Biochemist: The target is a bacterial PemK-like protein: MTPGSVFFDTNFSFHDGESGEKLFVVLGWDSGVAIVAKTTSRQHGRGTTFGCQPNDRLHNFYLPQHSCYFKKCTWVCLNEFYELNANEVLQKRFSGIISPVCNLTSDILKKLQLCALESLDISGRHENIIESSLV

The starting binder is a nanobody: EVQLVESGGGVVQPGRSLRLSCAASGFSVSDVVMSWVRQAPGKGLEWIGDILDDGTISYNPSLKSLVTISRDDSTNTLYLQMNSLRAEDTAIYYCAKFLLRDGIVQVLWGKGTLVTVSS

Where do they meet?

Structural biologist: Structures and outcomes here are computed, so predictions, not assays, decide each comparison. Numbering is sequential along each chain, not an antibody scheme. The binder's CDR loops cover target strand residues F8 and I98 to N103. Its framework meets target helix residues L90 and F94, while binder S35 and D50 engage target R93.

Biochemist: The opening round combines L52Q, I57M and L100D. How would you characterise the effect?

Structural biologist: Binder L52 rests on target V101 and C102, I57 grazes target N103, and L100 lies against target F8. The prediction is strongly unfavourable, with no reliable pose. Making hydrophobic contacts polar may be costly, but no substitution is isolated. The start remains our working design.

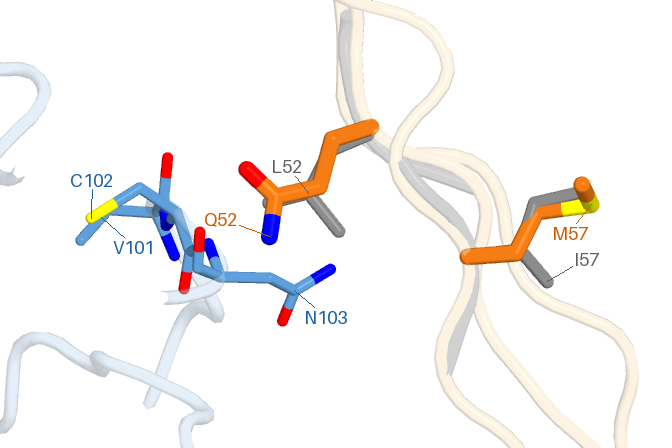
L52Q and I57M overlaid on the earlier pose, with old side chains gray, new ones orange, and target V101, C102 and N103 blue. In every panel, a dashed line is a polar contact in that particular model; some don't hold up in repeat predictions, and the text doesn't count them.

Biochemist: With I57V, at that glancing contact with target N103, does binding go down?

Structural biologist: No, predicted binding stays level. Valine also just brushes that residue, so the lost carbon probably contributes little. I57 stays.

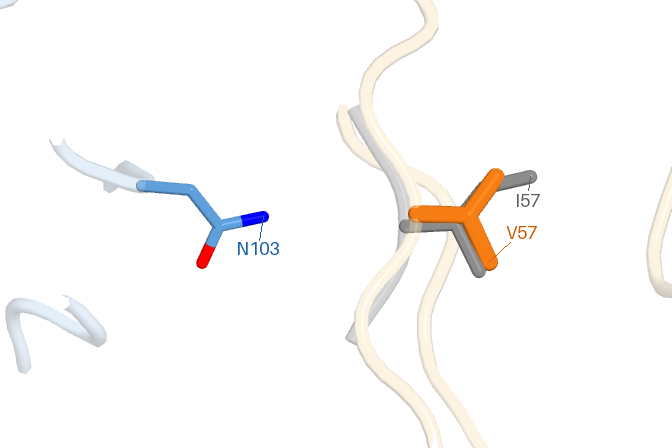
I57V beside target N103.

Biochemist: Tell me whether V105I affects binding.

Structural biologist: In CDR3, V105 sits against target G96, I98 and S99. Predicted binding improves. Isoleucine keeps those contacts and adds target T10 and I97, probably filling spare room. I105 joins the working design.

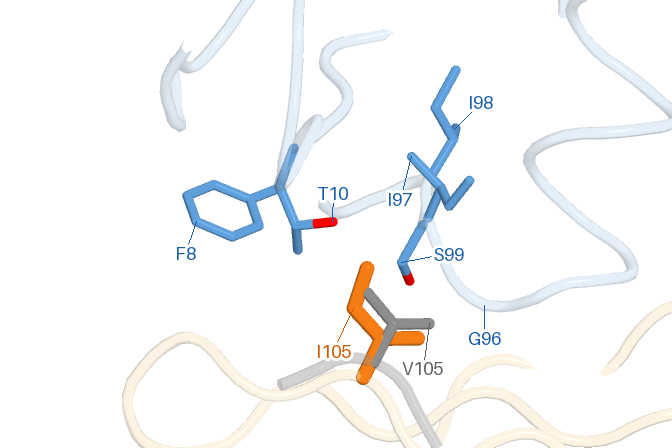
V105I with target F8, T10 and G96 to S99.

Biochemist: With I105T in that same patch, would the complex be more or less stable?

Structural biologist: Far less stable in the prediction, with no convincing placement. Threonine keeps the branching but is smaller and polar, which suggests hydrophobic bulk matters. I105 stays.

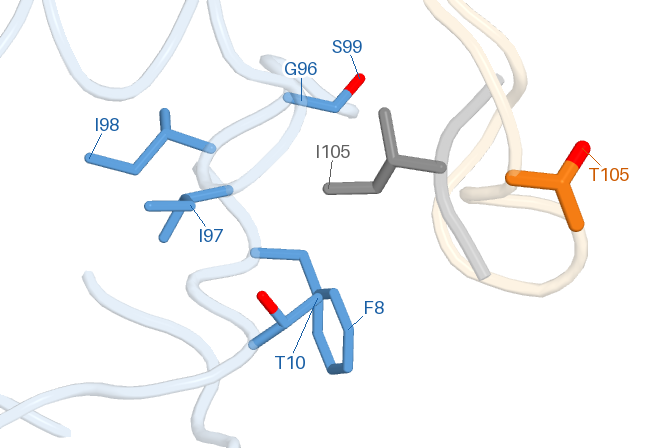
I105T overlaid on the earlier pose, near target T10 and G96 to S99.

Biochemist: Do V33Y, D50M and G103I together improve or spoil binding?

Structural biologist: Binder V33 contacts target P100, D50 forms a salt bridge with target R93, and G103 skims target F8, T10 and E21. The set badly spoils predicted binding and is dropped. No dependable pose emerges; lost charge pairing or crowding could be responsible.

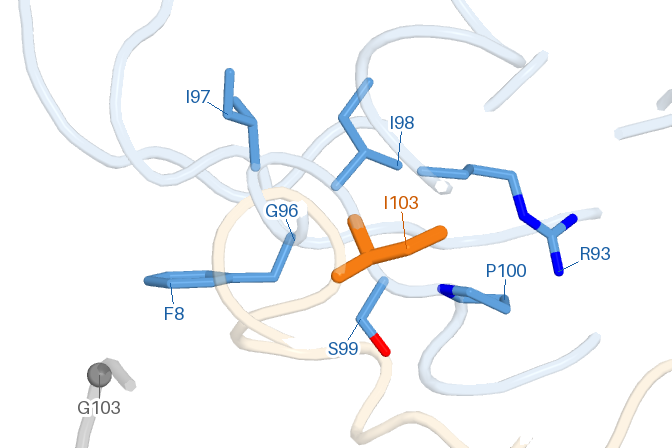
G103I overlaid on the earlier pose, with target F8, R93 and G96 to P100.

Biochemist: Does I105P hold the target more firmly than the working design does?

Structural biologist: I105 spans target T10 and G96 to S99. Proline is predicted to hold less firmly. It loses target I97 and I98, probably through shorter reach, although binder F98 gains target P100 and binder L100 gains target S99. Isoleucine remains.

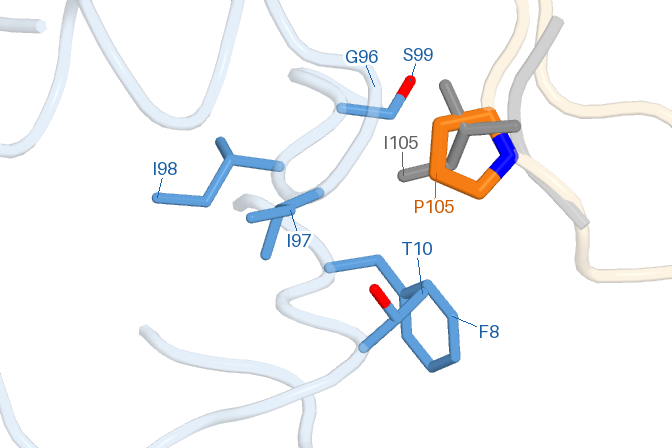
I105P with target T10 and G96 to S99.

Biochemist: What is the effect of D50E, at CDR2's salt bridge to target R93?

Structural biologist: Strongly unfavourable, as computed, and the binder cannot be confidently placed. Glutamate keeps the charge but adds a methylene, so the bridge may depend on exact length. D50 stays.

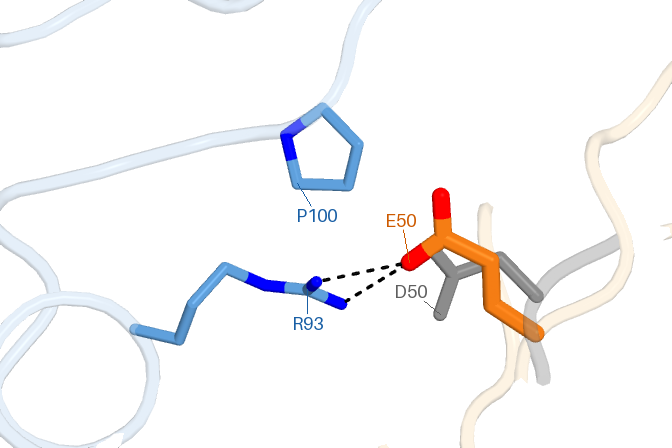
D50E with target R93 and P100.

Biochemist: In CDR3, F98 leans on target R93 and S99. Does binding fall with F98W?

Structural biologist: Yes, predicted binding falls sharply, leaving no trustworthy pose. The larger indole may not fit, and F98 is kept.

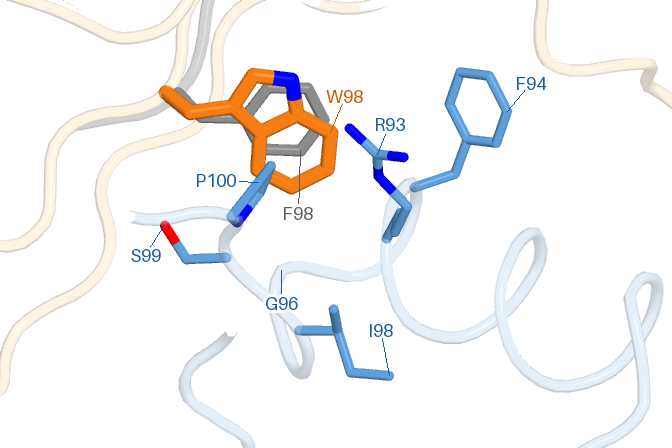
F98W with target R93, F94, S99 and P100.

Biochemist: Do Y59L, F98T and L100G together affect binding?

Structural biologist: Binder Y59 grazes target T2, F98 meets target R93 and S99, and L100 covers target F8. Modelled binding weakens greatly, without a settled pose. Shrinking two CDR3 hydrophobes plausibly removes packing, though the effects cannot be separated. None is kept.

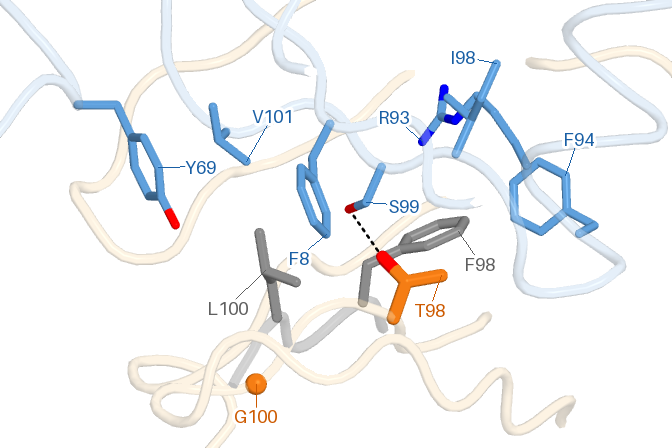
F98T and L100G with target F8, Y69, R93 and S99.

Biochemist: Would D50A, S58G and G103S make the complex more or less stable?

Structural biologist: Binder D50 pairs with target R93, S58 hydrogen-bonds to target N103, and G103 lightly touches target F8, T10 and E21. The complex is predicted to be much less stable, and its geometry is uncertain. Removing two polar anchors could explain this combined result. The working design stands.

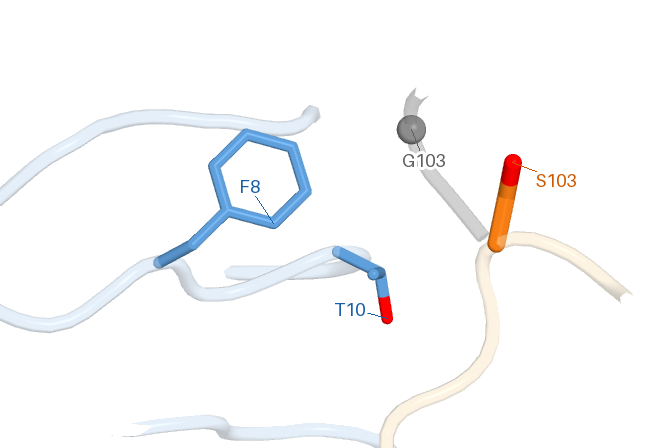
G103S overlaid on the earlier pose, near target F8 and T10.

Biochemist: Does F98L, replacing the ring against target R93 and S99, help or harm binding?

Structural biologist: It severely harms predicted binding, and no credible pose remains. Hydrophobicity alone seems insufficient; a flat ring may lie better against arginine. F98 stays.

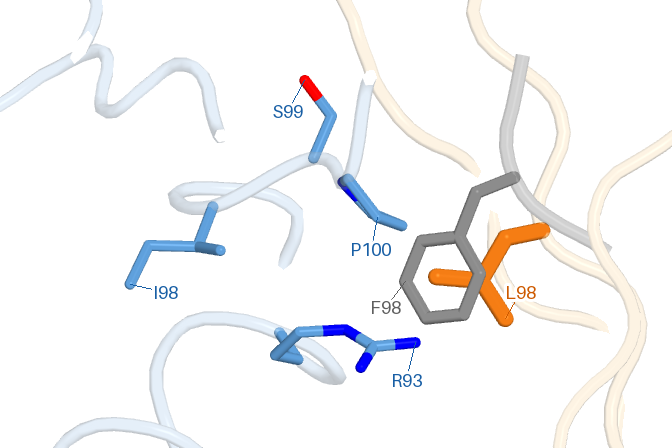
F98L with target R93 and I98 to P100.

Biochemist: Does I105L grip more firmly where isoleucine meets target T10 and G96 to S99?

Structural biologist: No, far less firmly by prediction, with no reliable placement. Leucine is the same size but branches differently, so shape probably matters too. I105 is retained.

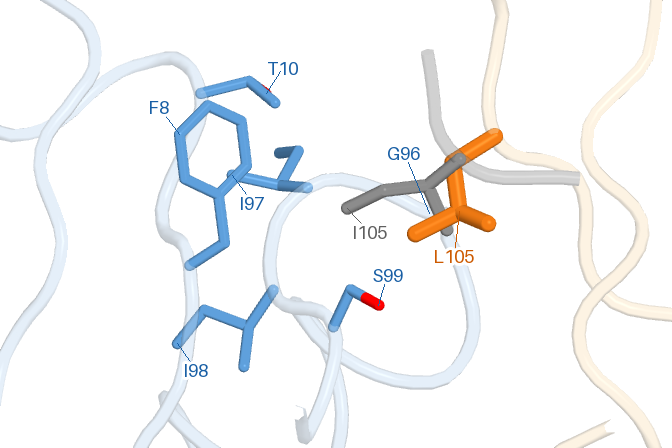
I105L with target F8, T10 and G96 to S99.

Biochemist: How would you characterise L52Y, in CDR2?

Structural biologist: In the working design, L52 rests on target C102. The prediction is favourable. Tyrosine spans target P100 to N103, its broad ring apparently covering more strand. Binder F98 also gains target P100, and I105 gains target F8. Y52 is carried forward.

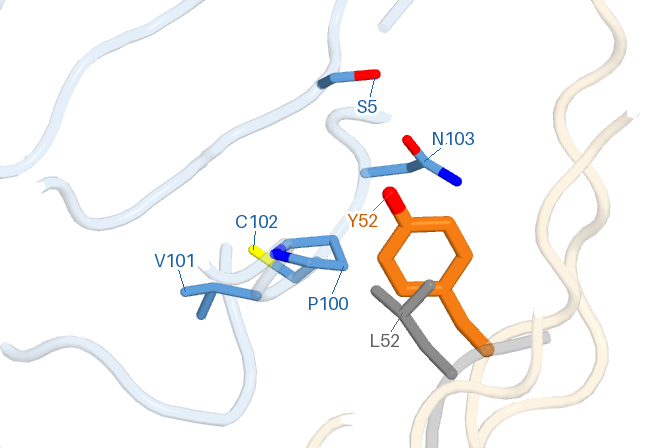
L52Y with target S5 and P100 to N103.

Biochemist: Binder F98 now touches target R93, S99 and P100. Does binding drop with F98R?

Structural biologist: Yes, computed binding drops steeply, with no clear pose. A positive charge beside target R93 probably repels it, besides sacrificing the ring's fit. F98 stays.

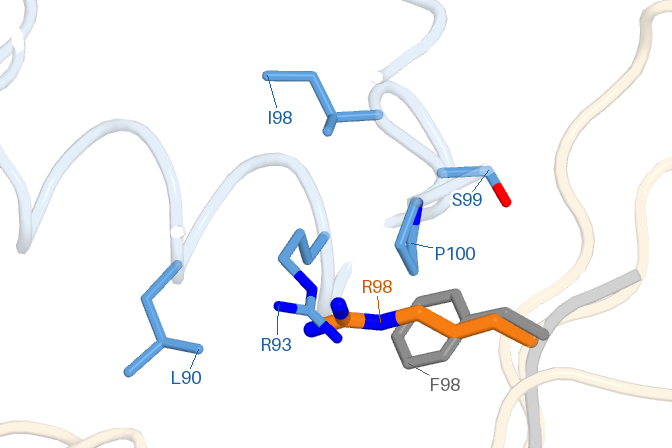
F98R overlaid on the earlier pose, near target L90, R93 and I98 to P100.

Biochemist: In CDR2, D53 has no consistent target contact. Does D53K affect binding?

Structural biologist: It doesn't appear to in the prediction. Lysine only brushes target Y69, so the position seems peripheral enough to tolerate charge reversal. It is not adopted.

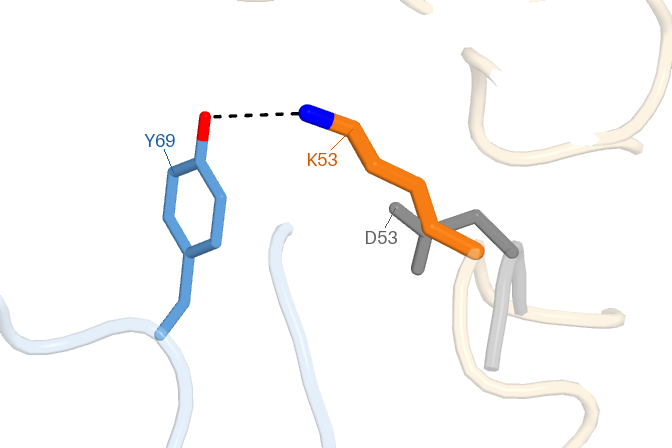
D53K beside target Y69.

Biochemist: Would V107L, in CDR3, make the complex more or less stable?

Structural biologist: V107 skims target R93, F94 and G96. Modelled stability is about equal. Leucine settles against target F94, S95 and G96, but binder L45 loses target L90, perhaps cancelling the gain. V107 stays.

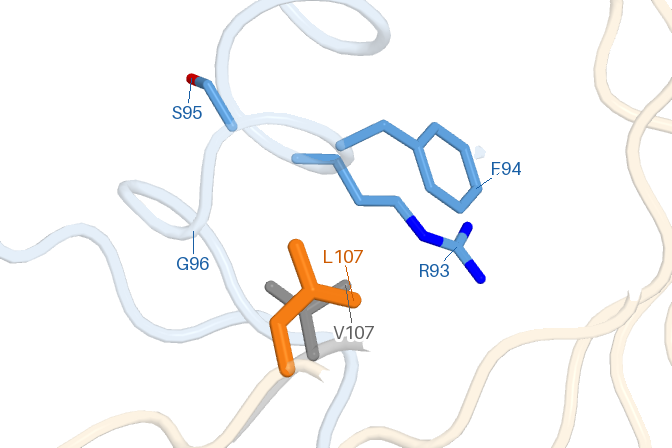
V107L with target R93 to G96.

Biochemist: Binder Y52 covers target P100 to N103. Does Y52F improve or spoil binding?

Structural biologist: Neither, by prediction. Phenylalanine keeps the same contacts, suggesting that the ring matters more than the hydroxyl. The working design keeps Y52.

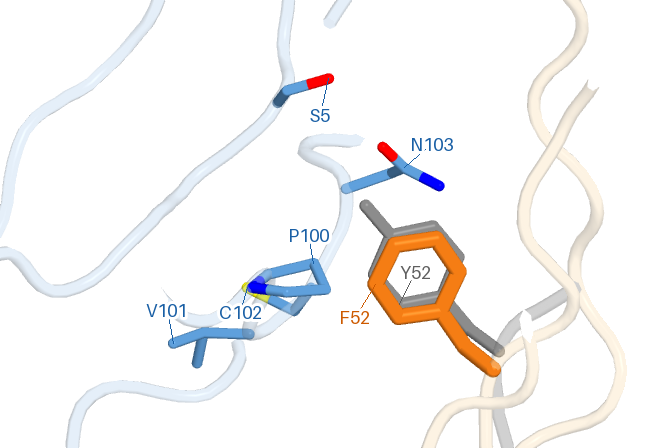
Y52F with target S5 and P100 to N103.

Biochemist: Does a round combining D53R, T56S and V107S leave the target more firmly bound?

Structural biologist: Binder D53 lacks a steady partner, T56 now only grazes target N103, and V107 skims target R93, F94 and G96. The predicted hold is firmer, and all three are kept. R53, S56 and S107 merely brush target Y69, N103 and G96, respectively. Binder V33 gains target V101, while I105 loses target G96. These contacts don't readily explain the gain, and no single substitution can take credit.

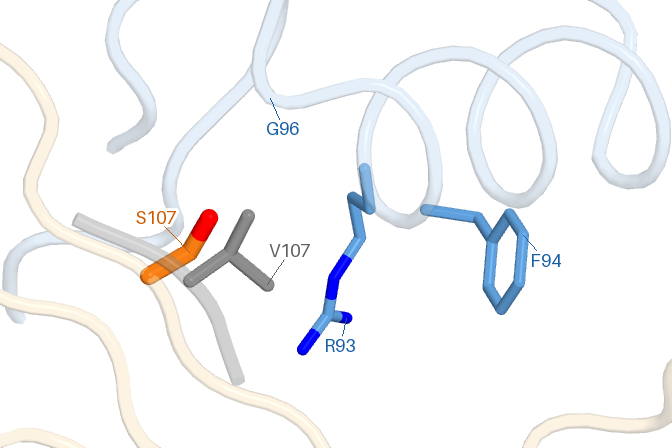
V107S with target R93, F94 and G96.

Biochemist: Which design ranks best overall?

Structural biologist: The one carrying L52Y, D53R, T56S, V105I and V107S. It is predicted to bind far better than the start, with a confidently modelled interface.

Its sequence is: EVQLVESGGGVVQPGRSLRLSCAASGFSVSDVVMSWVRQAPGKGLEWIGDIYRDGSISYNPSLKSLVTISRDDSTNTLYLQMNSLRAEDTAIYYCAKFLLRDGIIQSLWGKGTLVTVSS

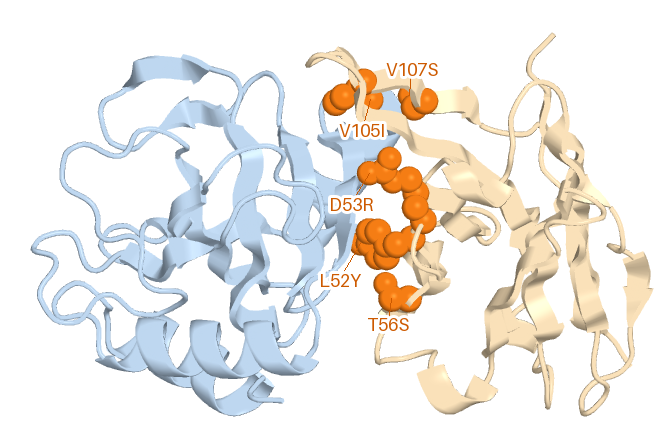
The whole final complex, with the target pale blue, the binder pale orange and side chains that differ from the start as orange spheres.

Biochemist: So what does this target want from a binder?

Structural biologist: Around target R93, the predictions favour a short acid at binder position 50 and phenylalanine at 98. Along the target strand, they favour an aromatic ring at binder position 52 and isoleucine at 105.

Binder S35 and S58 supply hydrogen bonds, while V33, L100 and framework L45, W47, P61 and W109 add packing, though none is varied alone. Binder positions 53, 57 and 107 appear more tolerant.

The predictions argue against lengthening binder D50, resizing or charging F98, and making I105 smaller, polar or differently branched. At those positions, even conservative substitutions can cost the modelled interface.